Nanobody mutations against a Helarchaeota Roadblock/LAMTOR2 domain protein

Target, a Roadblock/LAMTOR2 domain-containing protein from a Candidatus Helarchaeota archaeon: MSYDDLVNNIMTQNPSITAIAIESNGSIIYQTSNWDLSGDLSSVIGIWSSSQGGGSLNIQGIKYICLEVIPERLIATNVKGQGHIVAFKGNSGNRIITYVSPDGDTRGALAVLTELAAYF

Starting nanobody (VHH): QVQLVESGGGLVQAGGSLRLSCGASGTLIAAYDMGWYRQASGKQRELVASITRRGSTNYADSVKGRFTISRDNAKNTVYLQMNSLKPEDTAVYYCKASTEVPSRSFEYWGQGTQVTVSS

Folding the sequences together gives this model.
């Protein structure tokens, strides 16, 4: 399955996911045309890998408060209603980082990523 | 680079049907709300039909019951089925894709396809 096919499948299953980036070994290997995480990736991975279990992210100038941070997944939300970040580590160790629209269900987004974990 | 390319326009007699297609490249339409607009000669561009990423549709009153918008995310394509065509449907038809992420809005337009309905 190509990354275009994987991303298309994710977004079709959960239309609240409107932007995606895929990370491998500290680098962006795929991102949708409406989102550029290259300048933010190291801080996202740093928070995700932290033993502190929380904190905040900044992605393209928007602050998200971490709600859940464990090795398998990260969930964060913007407290001003500008949406959510839902991210998951796939079976191959690649990480998918998604933007979820404000009206979206973060657990629904997580469920789609979990279901497809064998493909990343 | 994102591109939208319309096809399926042409000349058709009143009462006939056409199916327009809008193929996307450089992006995945799954992340976009999609729409068809038309512009008749000497008039402003108007919304004909829209379909959200969730599949919710909306139609101009002048086309309700005759036109159907649909999307196929697997083929990266949106369609406009136009039935019971009238001379007043004559226009250039444009495909539009739009999406938002925080602090940014993205809007893309195709180059258009001509639909001409003869009496």
């Amino acid at each position: 399955m190509s990354y275009d096919d994987l991303v298309n499948n994710i977004m079709t299953q959960n239309p609240s996911i409107t932007a995606i980036a895929i990370e491998s070994n500290g680098s962006i290997i795929y991102q949708t045309s409406n989102w550029d995480l290259s300048g933010d990736l190291s801080s996202v991975i740093g928070i995700w890998s932290s033993s502190q279990g929380g904190g905040s992210l900044n992605i393209q100038g928007i602050k998200y408060i971490c709600l859940e941070v464990i090795p398998e997944r990260l969930i964060a939300t913007n407290v001003k209603g500008q949406g959510h970040i839902v991210a998951f580590k796939g079976n191959s160790g690649n990480r998918i980082i998604t933007y979820v629209s404000p009206d979206g269900d973060t657990r629904g987004a997580l469920a789609v990523l979990t279901e497809l974990a064998a493909y990343f | 680079q994102v591109q939208l390319v319309e096809s399926g326009g042409g000349l058709v007699q009143a009462g006939g049907s056409l199916r327009l297609s809008c193929g996307a490249s450089g992006t995945l339409i799954a992340a976009y709300d999609m729409g068809w607009y038309r512009q008749a000669s000497g008039k402003q561009r108007e919304l004909v039909a829209s379909i959200t990423r969730r599949g919710s549709t909306n139609y101009a009153d002048s086309v309700k019951g005759r036109f159907t918008i649909s999307r196929d995310n697997a083929k990266n394509t949106v369609y406009l089925q136009m039935n019971s065509l009238k001379p007043e449907d004559t226009a250039v038809y444009y495909c539009k894709a739009s999406t938002e992420v925080p602090s940014r809005s993205f809007e893309y337009w195709g180059q258009g396809t001509q639909v001409t309905v003869s009496s």

The target site spans a helix face (D4, V7, N8, M11, T12), the stretch from P15 to A19, a patch around S33, N34 and W35, and a region including I62, Q82 and Y99. The binder initially meets the helix with CDR1 and framework N73, the P15 loop with CDR2, and I62, Q82 and Y99 with CDR3. Numbering is sequential along each chain, with no antibody scheme.

All structures are computed, and each effect comes from comparing modelled interfaces, with nothing measured. Each step mutates the working design, the best one so far.

Step 1. The predicted effect of R54->K on binding is neutral. This CDR2 arginine lies against target P15, hydrogen-bonds to S16 and forms a salt bridge with target D103. Lysine gives up only the hydrogen bond, suggesting that a long, positive side chain is enough. R54 stays.

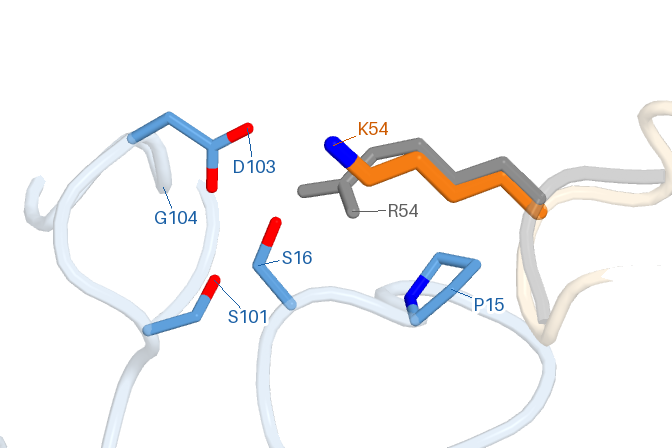
R54->K near target P15, S16 and D103, with the old side chain gray, the new one orange and target residues blue. In every panel, a dashed line is a polar contact in that particular model; the text counts only contacts that most of the models share.

Step 2. V101->A, in CDR3, is predicted to compromise affinity. Valine only grazes target T18, A19, N34 and Y99, while alanine rests against N34 alone. Valine may fill space among these residues that a single methyl group cannot, and it is kept.

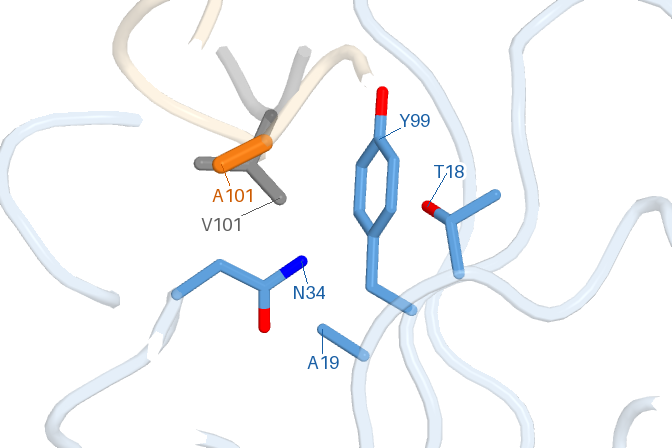
V101->A among target T18, A19, N34 and Y99.

Step 3. With A30->S, modelled binding weakens. Both versions of this CDR1 residue touch target M11, and serine adds a hydrogen bond to N8. Binder L28 gains contact with target D4, but binder A31 loses T18. The hydroxyl may suit the nonpolar methionine poorly or shift the loop. A30 stays.

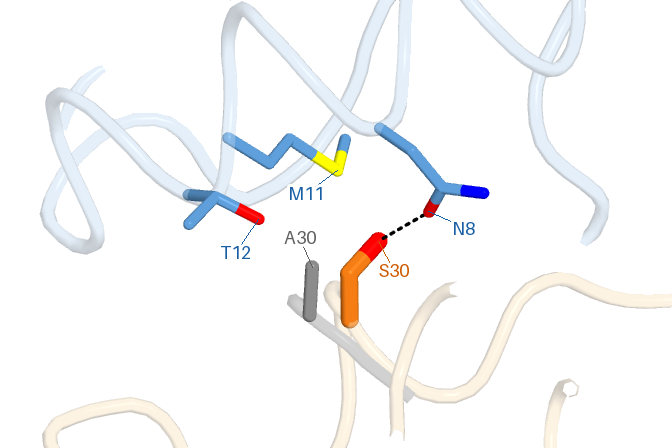
A30->S beside target N8, M11 and T12.

Step 4. In the presence of R53->S, predicted binding appears diminished. This CDR2 arginine hydrogen-bonds to the backbone of target P15 and leans on T18, and serine seems too short to do more than brush them. Binder N73 also loses its bond to target T12. New contacts from binder L28 to target D4 and binder S103 to the target Q60 backbone do not compensate, so R53 remains.

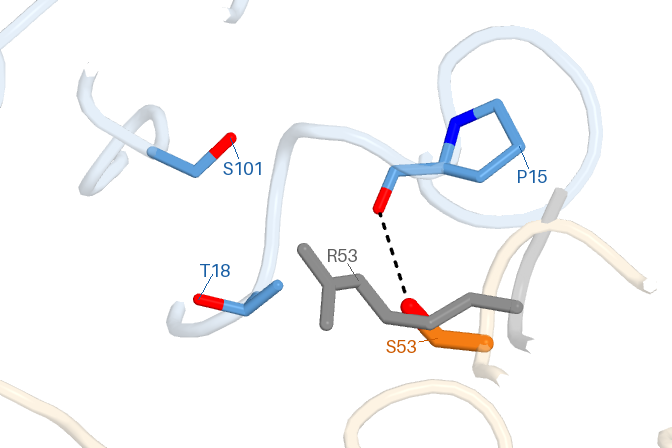
R53->S near target P15, T18 and S101.

Step 5. Relative to the working design, S103->G seems to leave modelled complex formation unaffected. The CDR3 serine only skims target I62, and glycine makes no lasting contact, so there is probably little to lose. S103 is retained.

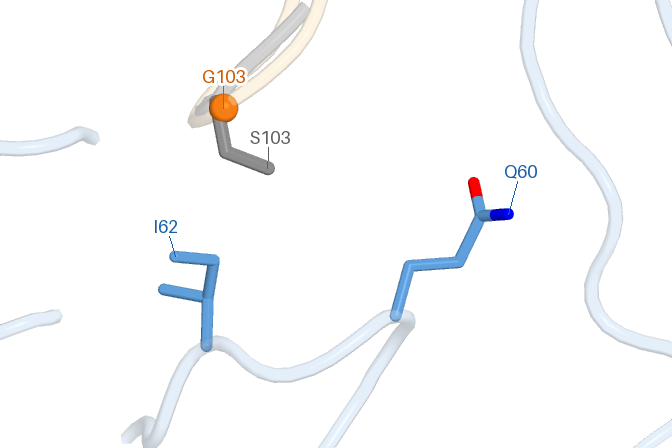
S103->G near target Q60 and I62.

Step 6. Given L28->H, the binder is expected to bind about as well as before. In CDR1, leucine sits against target V7 and N8. Histidine touches D4 and N8 and hydrogen-bonds to target Y30, apparently an even trade of nonpolar contact for polar. L28 stays.

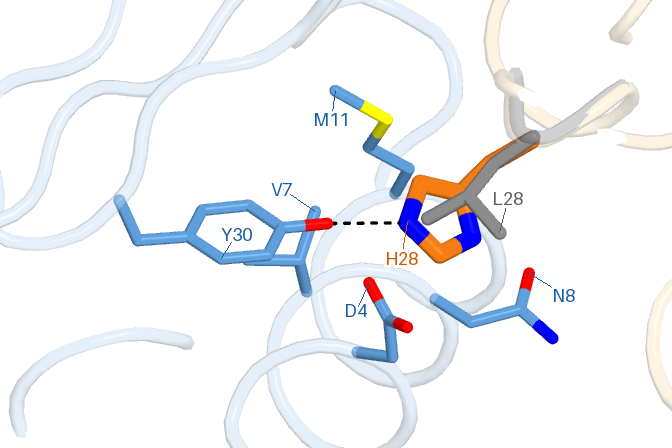
L28->H beside target D4, V7, N8 and Y30.

Step 7. The predicted effect of R53->K is detrimental. Lysine keeps the positive charge and the contact with target T18 but loses the hydrogen bond to the P15 backbone. Charge alone seems insufficient, and the reach and shape of arginine's guanidinium group may matter. R53 is kept.

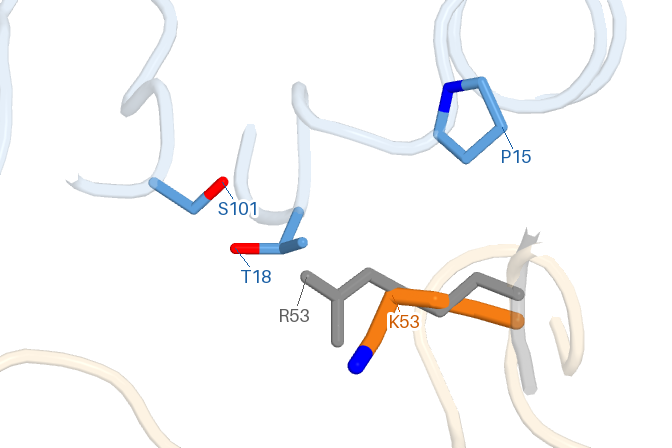
R53->K near target P15, T18 and S101.

Step 8. Y32->G, in CDR1, sharply lowers predicted affinity and is dropped. Tyrosine has only slight contact with target S33 and N34, and glycine has no stable contact. Binder T99 gains a hydrogen bond to target N34, while binder A30 comes away from M11. So large a loss from so light a contact suggests that the ring supports the loop's shape.

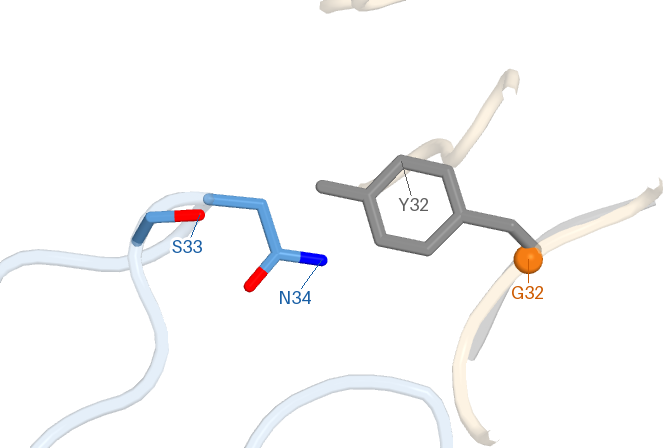
Y32->G near target S33 and N34.

Step 9. With V101->T, modelled binding weakens. Like alanine, threonine settles against target N34 alone, where valine lightly touches T18, A19, N34 and Y99. Threonine is about valine's size, so the two steps together suggest a need for both bulk and nonpolar character. V101 stays.

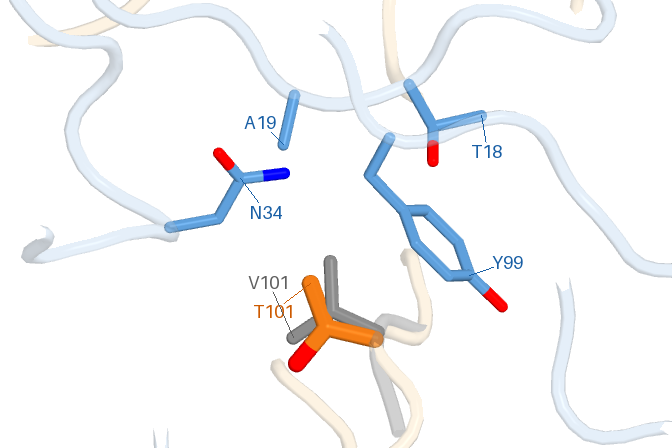
V101->T among target T18, A19, N34 and Y99.

Step 10. In the presence of R53->W, predicted binding appears greatly diminished. The complex cannot be modelled reliably, so it is unclear what becomes of arginine's contacts with target P15 and T18. A broad, rigid indole may not fit here, though that is a guess. The mutation is discarded.

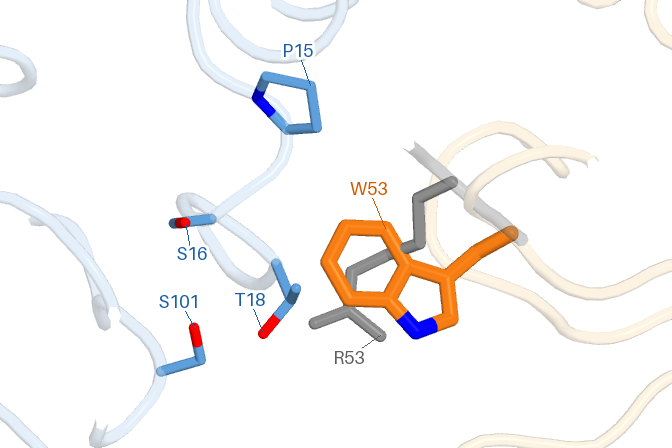
R53->W near target P15, S16, T18 and S101.

Step 11. R104->K seems to leave modelled complex formation unchanged. This CDR3 arginine just reaches target Q60, and lysine holds no persistent contact, as expected of a position at the rim of the interface. R104 remains.

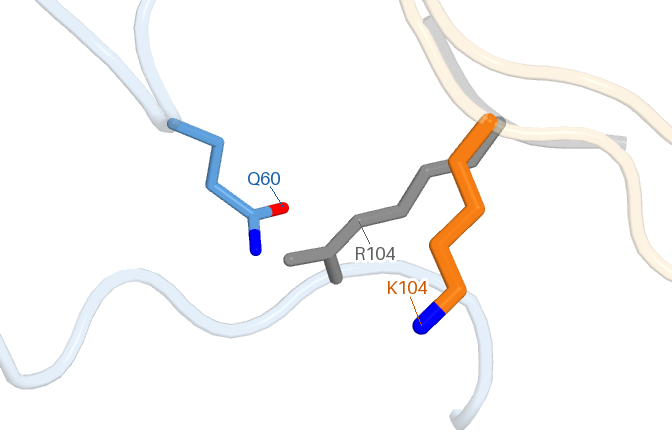
R104->K near target Q60.

Step 12. Given A31->G, the binder is expected to bind the target better. The CDR1 alanine rests on target M11 and T18, which glycine only brushes. The contacts do not explain the gain, though glycine may relieve crowding or allow a more favorable backbone shape. G31 enters the working design.

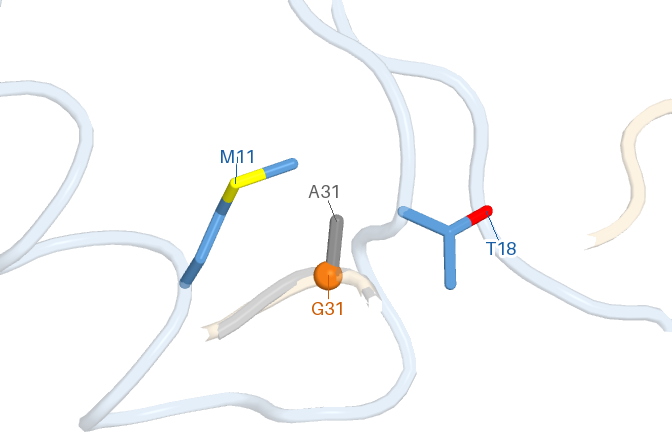
A31->G beside target M11 and T18.

Step 13. The predicted effect of Y32->H is favorable. In the current working design, tyrosine hydrogen-bonds to target S33, whereas histidine makes no sustained contact, so the gain again has no direct explanation. Given the earlier result with glycine, a ring may support CDR1, with a smaller one fitting better. H32 is carried forward.

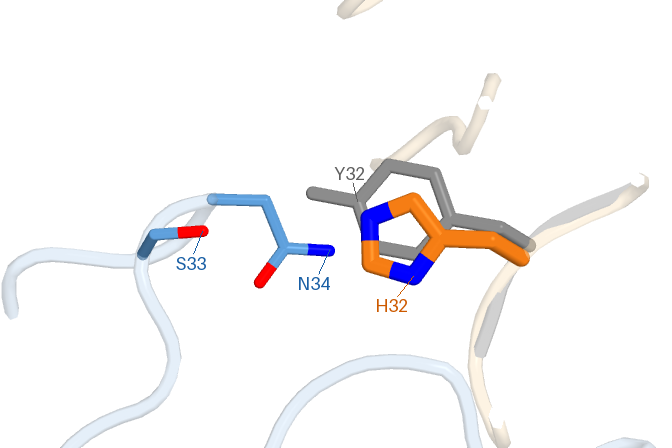
Y32->H near target S33 and N34.

Step 14. P102->Q, in CDR3, improves predicted affinity and is adopted. Proline lies against target I62, Q82 and Y99. Glutamine keeps I62 and Y99 and hydrogen-bonds to target W35, Y64 and the I59 backbone. Its own backbone NH, which proline lacks, is now available, and the main chain bonds to target Y99. Binder E100 gains packing and a hydrogen bond with that tyrosine, and binder V101 settles on target T18. These gains seem to outweigh binder R53 losing its P15 hydrogen bond and T18 contact, and binder T99 losing N34.

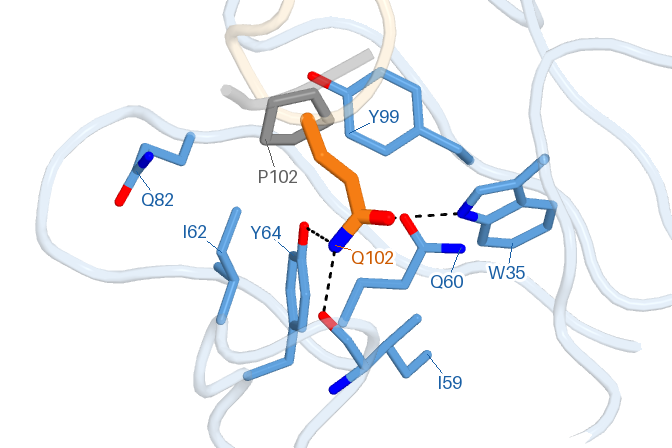
P102->Q among target W35, I59, I62, Y64, Q82 and Y99.

Step 15. With Y108->F, modelled binding holds steady. The CDR3 tyrosine is at the fringe of target S33 and N34, and phenylalanine has no regular contact, although binder R53 regains target T18. The hydroxyl appears dispensable, but with no gain Y108 stays.

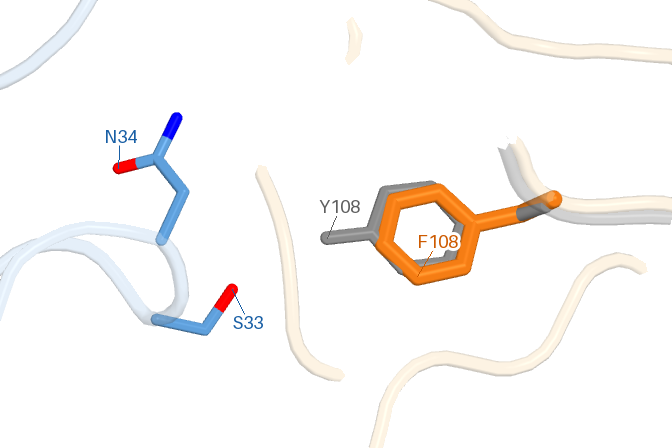
Y108->F near target S33 and N34.

Step 16. In the presence of R53->Y, predicted binding appears much reduced. Arginine by now only rests against target P15. Tyrosine touches both P15 and S16, but binder R54 loses its own contact with P15. As with tryptophan, a rigid ring may fit poorly here, in this case disturbing its neighbor. R53 is retained.

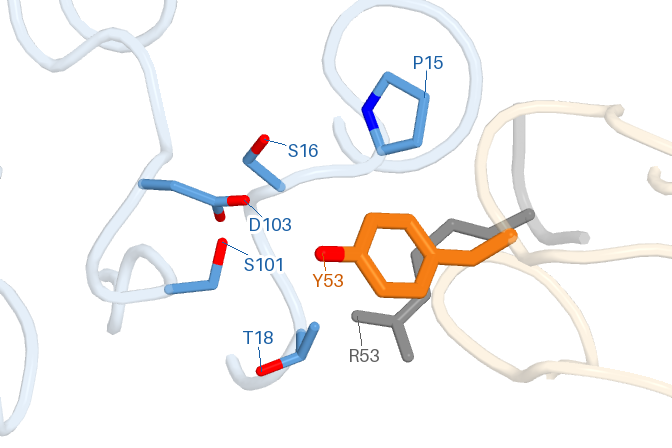
R53->Y near target P15, S16, T18 and D103.

Step 17. R104->E seems to leave modelled complex formation about the same. In the current working design, arginine hydrogen-bonds to target Q60, while glutamate finds no stable partner. Binder E100 also loses its contacts with target Y99, and binder S103 its packing against Q82. The contacts do not explain why this costs so little, but charge at 104 appears unimportant. R104 stays.

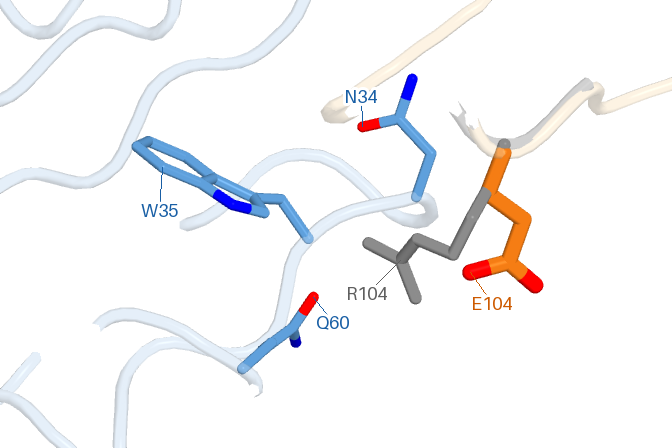
R104->E near target N34, W35 and Q60.

The best design overall carries A31->G, Y32->H and P102->Q. It is predicted to bind far better than the starting nanobody, and its interface is modelled with confidence.

Final sequence: QVQLVESGGGLVQAGGSLRLSCGASGTLIAGHDMGWYRQASGKQRELVASITRRGSTNYADSVKGRFTISRDNAKNTVYLQMNSLKPEDTAVYYCKASTEVQSRSFEYWGQGTQVTVSS

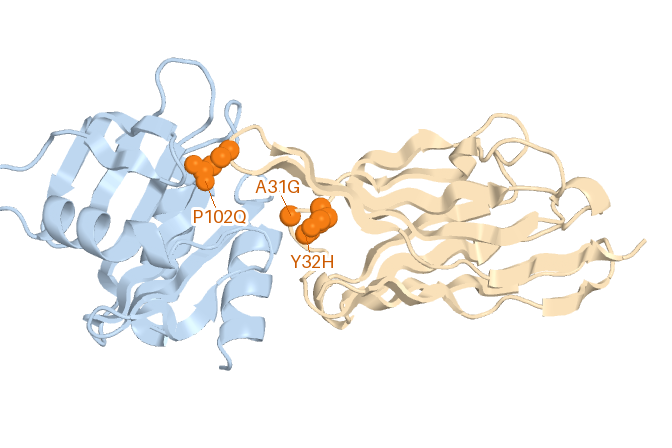
The final complex, with the target pale blue, the binder pale orange and side chains that differ from the start as orange spheres.

For this target, the predictions favor a CDR3 that combines a nonpolar side chain with a polar one. Valine at binder 101 fits among target T18, A19, N34, W35 and Y99, while glutamine at 102 supplies hydrogen bonds to W35, I59, Y64 and Y99. Binder E100 and F106 add contacts with target Y99 and N34 respectively, though neither was varied.

In CDR1, they favor alanine at 30 against target M11, glycine at 31 and histidine at 32. Framework N73, also untested, hydrogen-bonds to target N8 and T12. In CDR2, arginine at 53 beside target P15 outperforms every replacement tried, while 54 accepts arginine or lysine. Binder positions 28, 103, 104 and 108 tolerate the mutations tried.

The predictions argue most strongly against tryptophan or tyrosine at binder 53 and glycine at 32. They also disfavor serine or lysine at 53, serine at 30, and alanine or threonine at 101.